The target is a lipocalin-like domain-containing protein from Thalassotalea.

Target sequence: MGLNKPYNRALLVGDWFSTATNEQGDSLSEFAHLSADGSFEFRFVRQNKAGELIEEAIEYGDWGLVGNVHFTITKSEFIENEHFAADLNDENNYHAYHVTRLDSHVFVYQHVETQEEYVLRRLSPSVGMC

Starting minibinder sequence: QERELELDTNPETAEDFLEQIKELFRKYDSFTSEEIKYIKEAIRKVAKSRPEEYFLLREFERLMRELRANQ

Modelled complex:
């Protein structure tokens, strides 16, 4: 019997997505790329009912997994063809979650304050990378 | 001038919440750093997903830019 980490960091490496429909019928989606080197790229997409792009942006930064805690630090954004540095004194650029499930297909994590549960599903991982 | 902003963080919809923020921008021509932090914290409490949080913050930042541009 020894100490076990609840979740395997290597399983988070890769590409993930989620999508949901809001009250107006728009789709709100996230496409997350988590690199083994600890960097991330999160693309956020809003589309109307017709599938037309309303808005899109990309966050870049660092991520980690310590025990059951997944964290991200946003360091820059790409919005409307412009790149912006994030204000690292702004606490809204720092996120921490408790991981509740992680396997090769599904990543479930929970907001510490609200207990809201988020689900990401793995996109097809690169064959040569796994 | 002393005031306290009030936002209901249990709205029926995110659109209802965003309307509360827009009302603040109709009433006031500037916000303090503390008030900006309060609004951002309220956005985080209302948002139910990472994309929703992101787009609500984007709309708030757009309103701030418009406010400054009209000064």
């Amino acid at each position: 019997m020894g100490l076990n980490k609840p979740y395997n960091r290597a399983l988070l490496v890769g590409d993930w997505f989620s999508t949901a429909t809001n009250e107006q019928g728009d789709s709100l989606s996230e496409f997350a790329h988590l690199s083994a080197d600890g960097s991330f790229e999160f693309r956020f997409v809003r589309q109307n009912k017709a599938g037309e792009l309303i808005e899109e942006a990309i966050e870049y930064g660092d991520w980690g997994l310590v025990g059951n805690v997944h964290f991200t630090i946003t360091k820059s954004e790409f919005i409307e063809n412009e790149h912006f540095a994030a204000d690292l004194n702004d606490e809204n650029n720092y996120h921490a979650y408790h991981v509740t499930r992680l396997d090769s297909h599904v990543f479930v994590y929970q907001h510490v304050e609200t207990q809201e549960e988020y689900v990401l599903r793995r996109l097809s991982p690169s064959v040569g990378m796994c | 001038q002393e005031r306290e902003l009030e936002l209901d963080t249990n709205p029926e919809t995110a659109e209802d919440f965003l309307e509360q923020i827009k009302e603040l921008f109709r009433k006031y021509d500037s916000f303090t750093s503390e008030e900006i932090k309060y609004i951002k914290e309220a956005i985080r409490k209302v948002a139910k997903s990472r994309p929703e949080e992101y787009f609500l913050l984007r709309e708030f930042e757009r309103l701030m830019r418009e406010l400054r541009a009209n000064q």

Nothing here has been measured in a lab: the structures and the effects on binding are all computed predictions.

## Mutant 1: S49M and Y54M

If S49M and Y54M are tested together, the mutant should come out far behind the starting design, our first baseline. Y54, on the binder's third helix, rests against target F44, A57 and E59 and hydrogen-bonds to target E77, while loop residue S49 only grazes target Y118. The mutant has no reliable modelled position on the target. Losing the tyrosine's ring and hydroxyl is the likelier cause, though the changes can't be separated. Neither is kept.

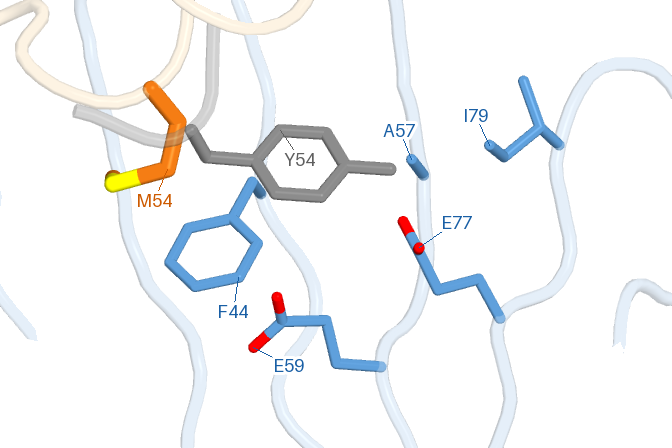
Y54M overlaid on the baseline pose near target F44, A57, E59 and E77, with the old side chain gray, the new one orange and target residues blue. Dashes in these pictures mark polar contacts in a single prediction; some don't hold up in repeat predictions, and the text doesn't count them.

## Mutant 2: K37R and P51L

Modelled against the target, K37R with P51L gives a gain in affinity. In binder helix 3, P51 sits against target L28, S29, E30 and F44. Leucine keeps these contacts and reaches target T19 too, suggesting a better fit to the strands. In helix 2, R37 gives up the lysine's salt bridge to target E91.

Elsewhere, binder Y54 shifts its hydrogen bond from target E77 to E59, and binder K40 loses its bridge to target D90. Leucine is the plausible source of the gain, but it isn't tried alone. Both changes enter the baseline.

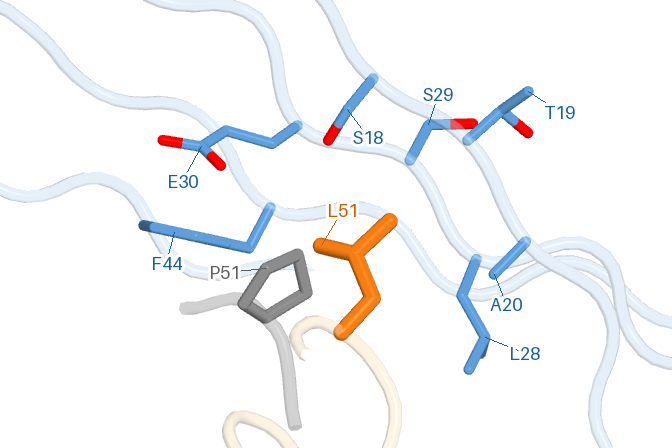
P51L among target T19, L28, S29, E30 and F44.

## Mutant 3: K48H and F55S

The binder bearing K48H and F55S is predicted to underperform the baseline badly. Its loop residue K48 normally pairs with target E23, and F55 in helix 3 lies across target L28, F44, V45, R46 and E55. Histidine is mostly uncharged and serine offers little nonpolar surface, so either could explain why no convincing complex emerges. Both are dropped.

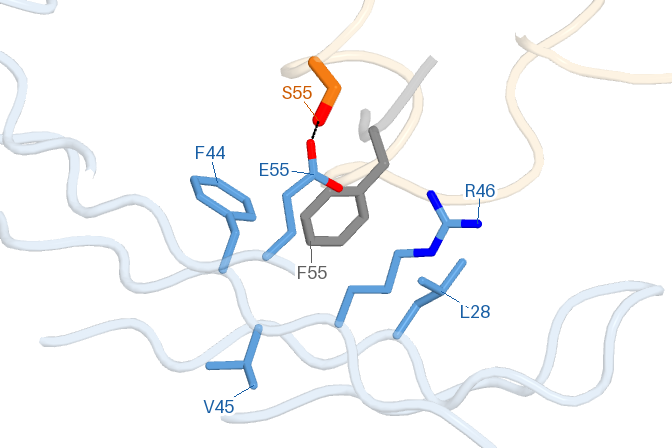
F55S beside target L28, F44, V45, R46 and E55.

## Mutant 4: R44T and K48H

In a test, R44T with K48H should fall far behind the baseline, which stays. The changes remove a helix 2 arginine that leans on target T114 and the lysine that bridges to target E23, and the binder's placement becomes uncertain. K48H is again a suspect, but shortening residue 44 may matter as well.

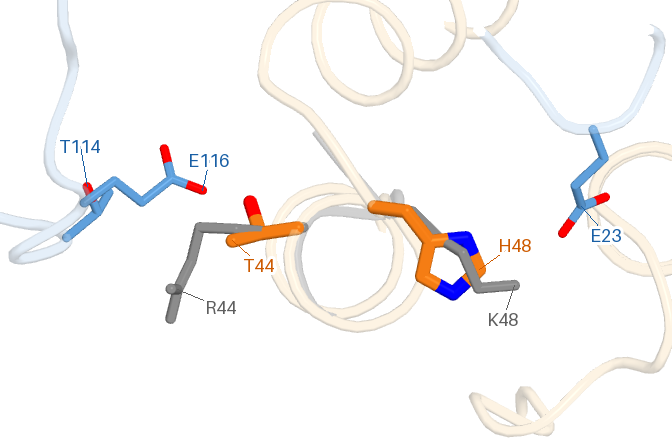
R44T and K48H overlaid on the baseline pose, with target E23, T114 and E116.

## Mutant 5: S33L and E61K

For S33L with E61K, the prediction is a gain in affinity. Binder position 33, in helix 2, makes no lasting target contact before or after. Neither does E61 in helix 3, but lysine there forms a salt bridge with target E77. Reversing a charge beside an acidic patch is the natural explanation, although S33L could help indirectly. Both carry forward.

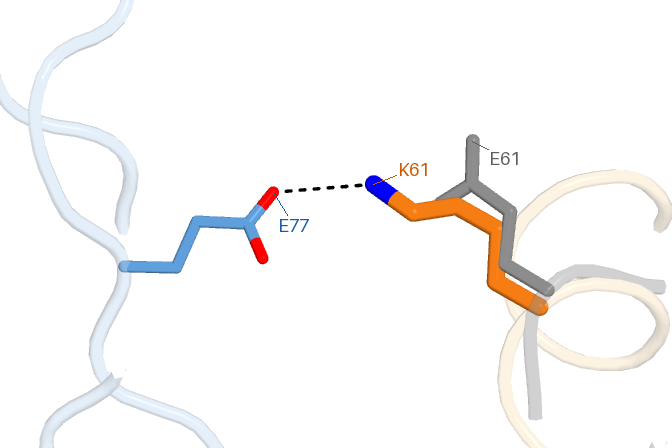
E61K next to target E77.

## Mutant 6: K48R

The binder bearing K48R is expected to perform like the baseline. Arginine preserves the loop's salt bridge to target E23 and adds some packing against it. Either long, positive side chain seems to serve, and K48 stays.

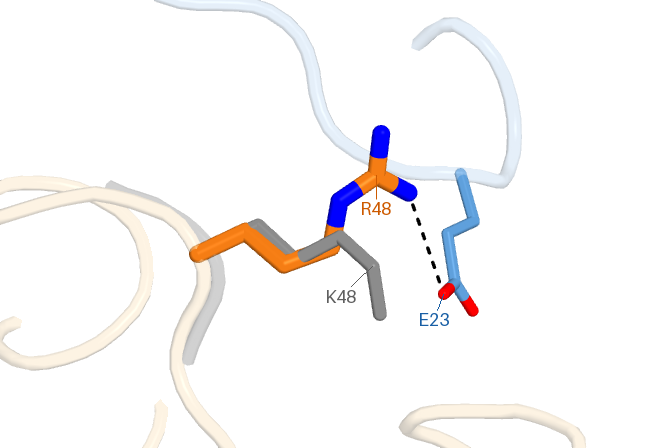
K48R next to target E23.

## Mutant 7: R44K and R65W

If R44K and R65W are tested, the pair should trail the baseline by a wide margin. Binder R44 now lies against target T114 and E116, and R65 in helix 3 against target F84. The mutant can't be placed with confidence. Lysine keeps the charge but lacks arginine's broad, flat tip, while tryptophan trades charge for bulk. Either might be responsible, and neither is kept.

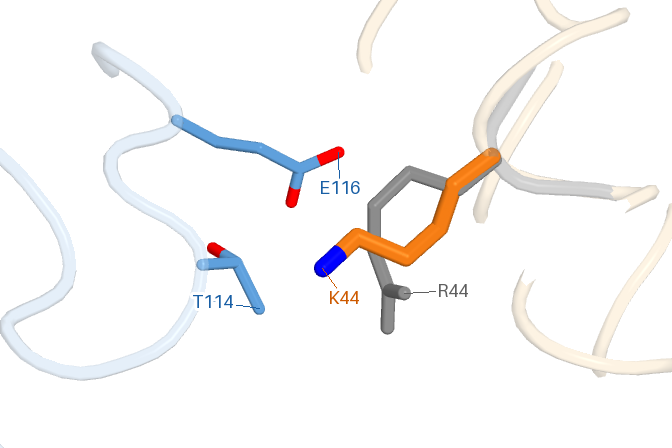
R44K overlaid on the baseline pose, with target T114 and E116.

## Mutant 8: K40R

Computed against the target, K40R brings a gain in affinity. The lysine in binder helix 2 only brushes target N92, whereas arginine packs against it and donates a hydrogen bond, probably thanks to its longer reach and extra donors. Binder R65 also picks up a salt bridge to target E77. This change earns the credit alone and joins the baseline.

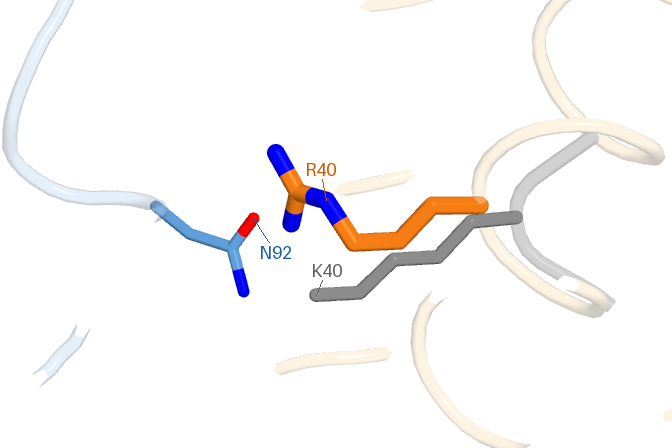
K40R next to target N92.

## Mutant 9: L51A

The binder bearing L51A is predicted to do far worse than the baseline. Leucine spans target T19, A20, L28, S29, E30 and F44, but alanine reaches only L28 and S29. The effects spread, with binder R40 losing its hydrogen bond to target N92. Leucine's bulk appears to help seat the whole binder, and it stays.

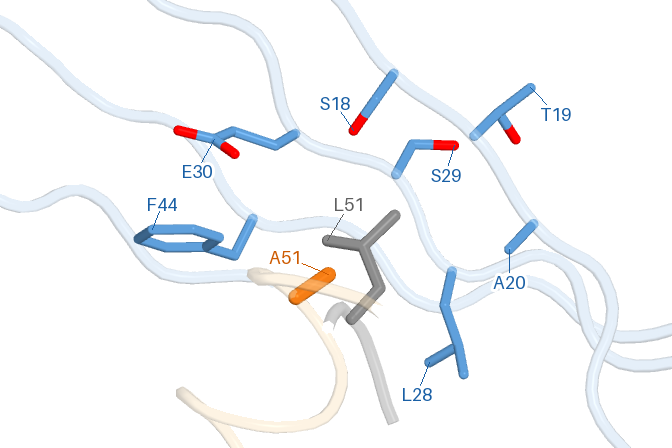
L51A among target T19, A20, L28, S29, E30 and F44.

## Mutant 10: L51M and Y54R

Put to the test, L51M with Y54R should land far behind the baseline. Methionine retains only target L28 and S29 from the leucine's patch. Binder R54 looks productive, with a salt bridge to target E59 and hydrogen bonds to target T72, T74 and H95. However, the binder shifts, and its R44 leaves target T114 and E116. The new polar contacts apparently don't make up for the lost packing, so the baseline stands.

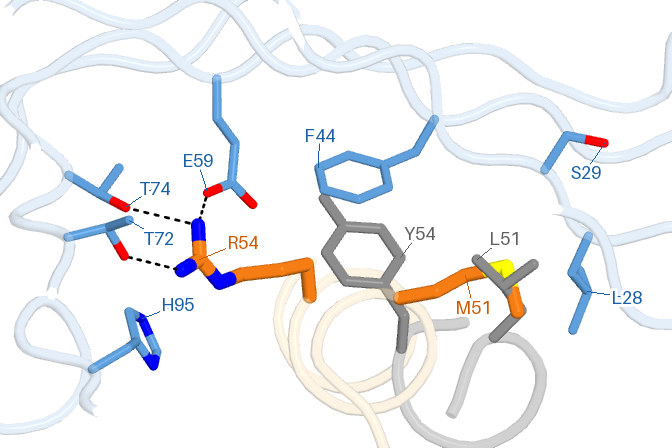
L51M and Y54R with target L28, S29, F44, E59, T72, T74 and H95.

## Mutant 11: K48N and R58G

K48N with R58G produces a large loss in predicted affinity and is dropped. In helix 3, binder R58 lies over target A57 and I79 and bridges to target E59 and E77. Glycine can do none of this and tends to destabilize helices, while asparagine removes the charge facing target E23. No dependable pose results, and both changes may contribute.

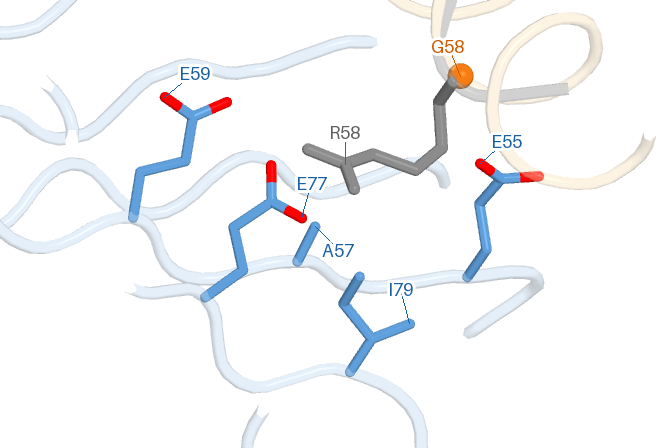
R58G overlaid on the baseline pose, with target A57, E59, E77 and I79.

## Mutant 12: E15D and R40K

The binder bearing E15D and R40K is expected to underperform the baseline. In helix 1, the shorter D15 loses the hydrogen bond to target Q24, and binder K40 goes back to skimming target N92. Undoing the helpful K40R could be enough to explain the drop. Neither change is kept.

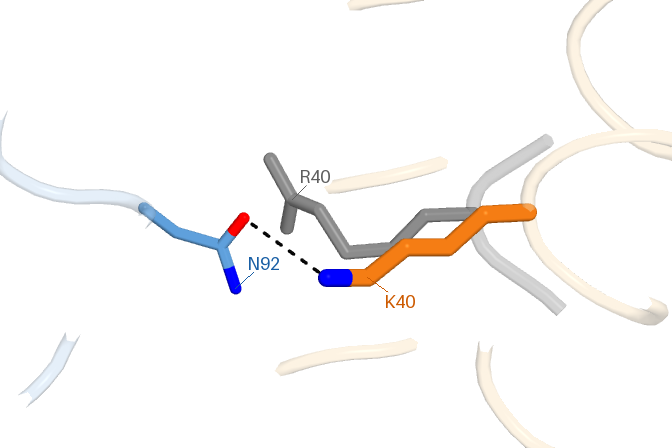
R40K next to target N92.

## Mutant 13: E12D and E15K

If E12D and E15K are tested, they should come out level with the baseline, which stays. Binder loop position 12 loses a faint touch on target E23, and position 15 loses its hydrogen bond to target Q24. These contacts seem dispensable, though a new salt bridge from binder R62 to target E55 may compensate.

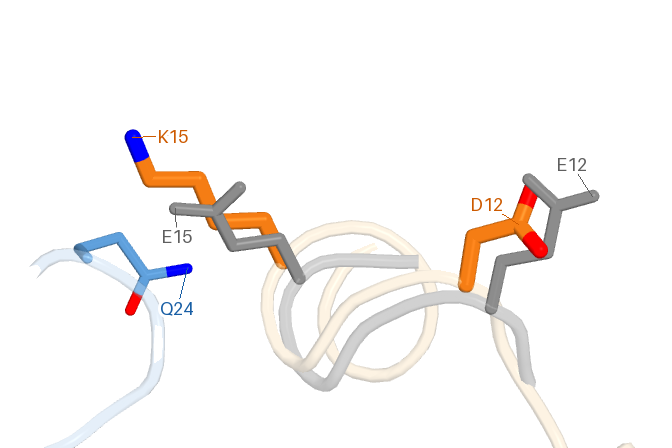
E15K and E12D, with target Q24.

## Mutant 14: E12D and F55M

Modelled against the target, E12D with F55M shows a large loss in affinity. No clear binding position emerges, and both are discarded. Since E12D is tolerated in the previous mutant, suspicion falls on F55M. Methionine is hydrophobic, but its flexible chain probably can't replace a flat ring over target L28, F44, V45, R46 and E55.

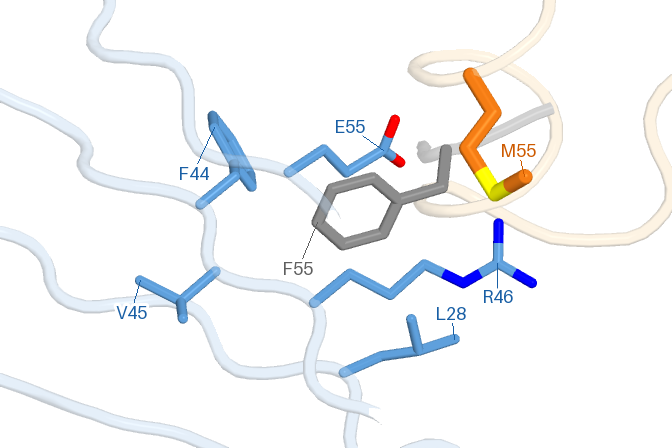
F55M beside target L28, F44, V45, R46 and E55.

## Mutant 15: R50L and Y54F

The binder bearing R50L and Y54F is predicted to fall far short of the baseline. In helix 3, L50 trades a salt bridge with target E30 for wider packing on target Y97, Y109, H111 and Y118. Binder F54 still meets target F44 but has no hydroxyl to offer target E59. Other contacts rearrange, with binder R44 leaving target T114 and E116. Depriving the target's glutamates of partners may cost more than the new packing returns. Both changes are dropped.

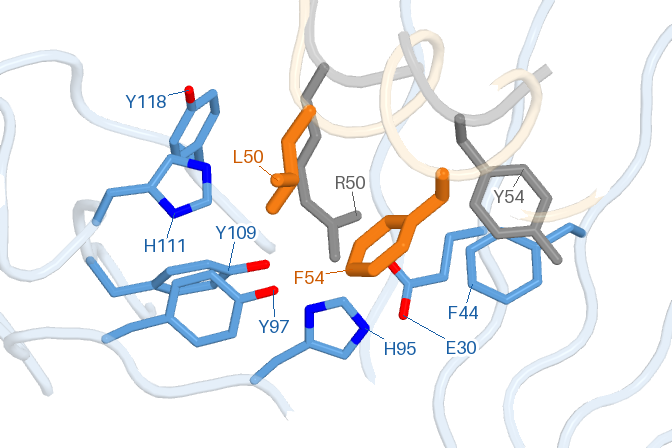
R50L and Y54F with target E30, F44, Y97, Y109, H111 and Y118.

## Mutant 16: S49N

If tested, S49N should finish about even with the baseline. The binder's loop serine just grazes target A20, and asparagine makes similarly light contact with target A20 and T21. Neither seems to contribute much, and S49 stays.

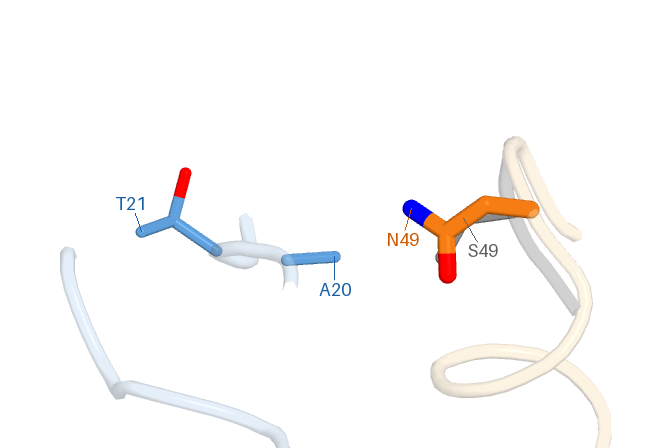
S49N near target A20 and T21.

## Mutant 17: A14N and R58Y

For A14N with R58Y, the computed result is a loss in affinity. N14 in helix 1 gains packing and a backbone hydrogen bond with target E23, but binder K48 loses its bridge to that residue. Binder Y58 still covers target A57 and I79 and hydrogen-bonds to target E80, yet gives up the bridges to target E59 and E77. The lost charge pairing probably outweighs the additions. Neither change carries forward.

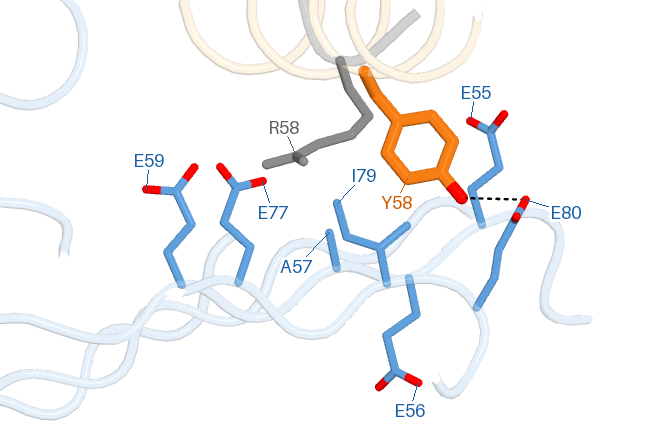
R58Y among target E55, A57, E59, E77, I79 and E80.

## Mutant 18: R65M

The binder bearing R65M is expected to match the baseline, which is retained. Methionine loses both the salt bridge to target E77 and the contact with target F84. Binder R58 and K61 already pair with E77, which may make this arginine redundant.

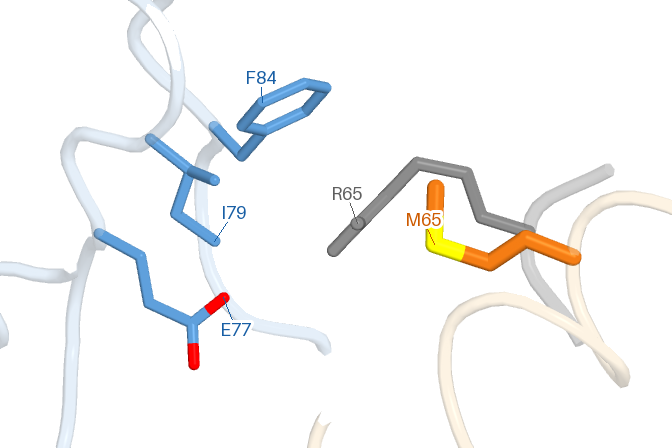
R65M near target E77, I79 and F84.

## Mutant 19: L51M and R65K

If L51M and R65K are tested, they should come out far behind the baseline. The mutant has no trustworthy pose and is set aside. Binder position 65 has just tolerated losing its contacts, so L51M is the likelier cause. Unbranched methionine may fit the surface around target L28 and F44 less well than leucine does.

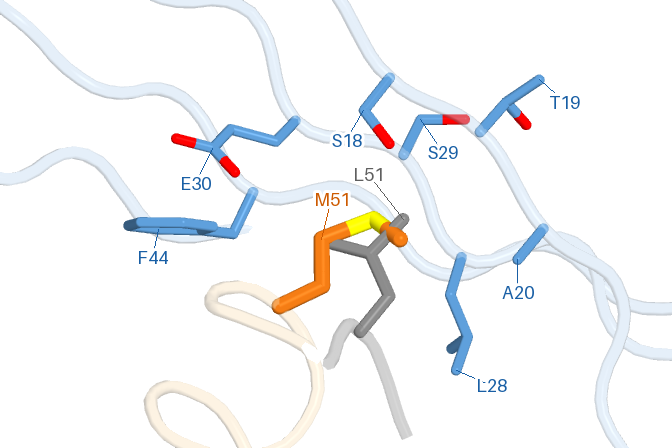
L51M among target T19, A20, L28, S29, E30 and F44.

## What this target wants

The best design carries S33L, K37R, K40R, P51L and E61K. It is predicted to bind far better than the start, with a confidently modelled interface in which binder R37 does form a salt bridge to target E91.

Final sequence: QERELELDTNPETAEDFLEQIKELFRKYDSFTLEEIRYIREAIRKVAKSRLEEYFLLREFKRLMRELRANQ

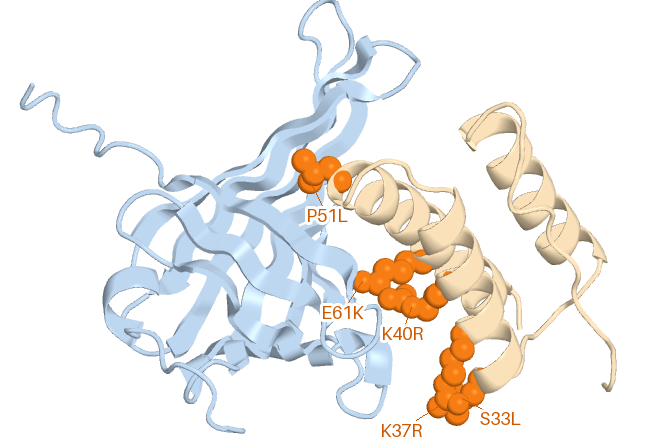
The final complex, with the target pale blue, the binder pale orange and side chains that differ from the start as orange spheres.

The predictions favor a binder whose third helix lays well-fitted side chains on the strands around target L28 and F44. That means leucine at binder position 51, the best-supported choice, and probably phenylalanine at 55 and tyrosine at 54, whose hydroxyl reaches target E59.

Around this core, they favor long, positive side chains facing a largely acidic surface. Binder R50 pairs with target E30, R58 with target E59 and E77, K61 with target E77, and lysine or arginine at 48 with target E23. On helix 2, arginine is preferred at 40, against target N92, and probably at 44, against target T114 and E116. Much of this rests on paired changes, so individual roles are less certain. Binder positions 12, 15, 49 and 65 each tolerate at least some substitution.

The predictions argue against shrinking the core residues, replacing them with methionine, or giving up the salt bridges at binder positions 48, 50 and 58, even in exchange for more packing.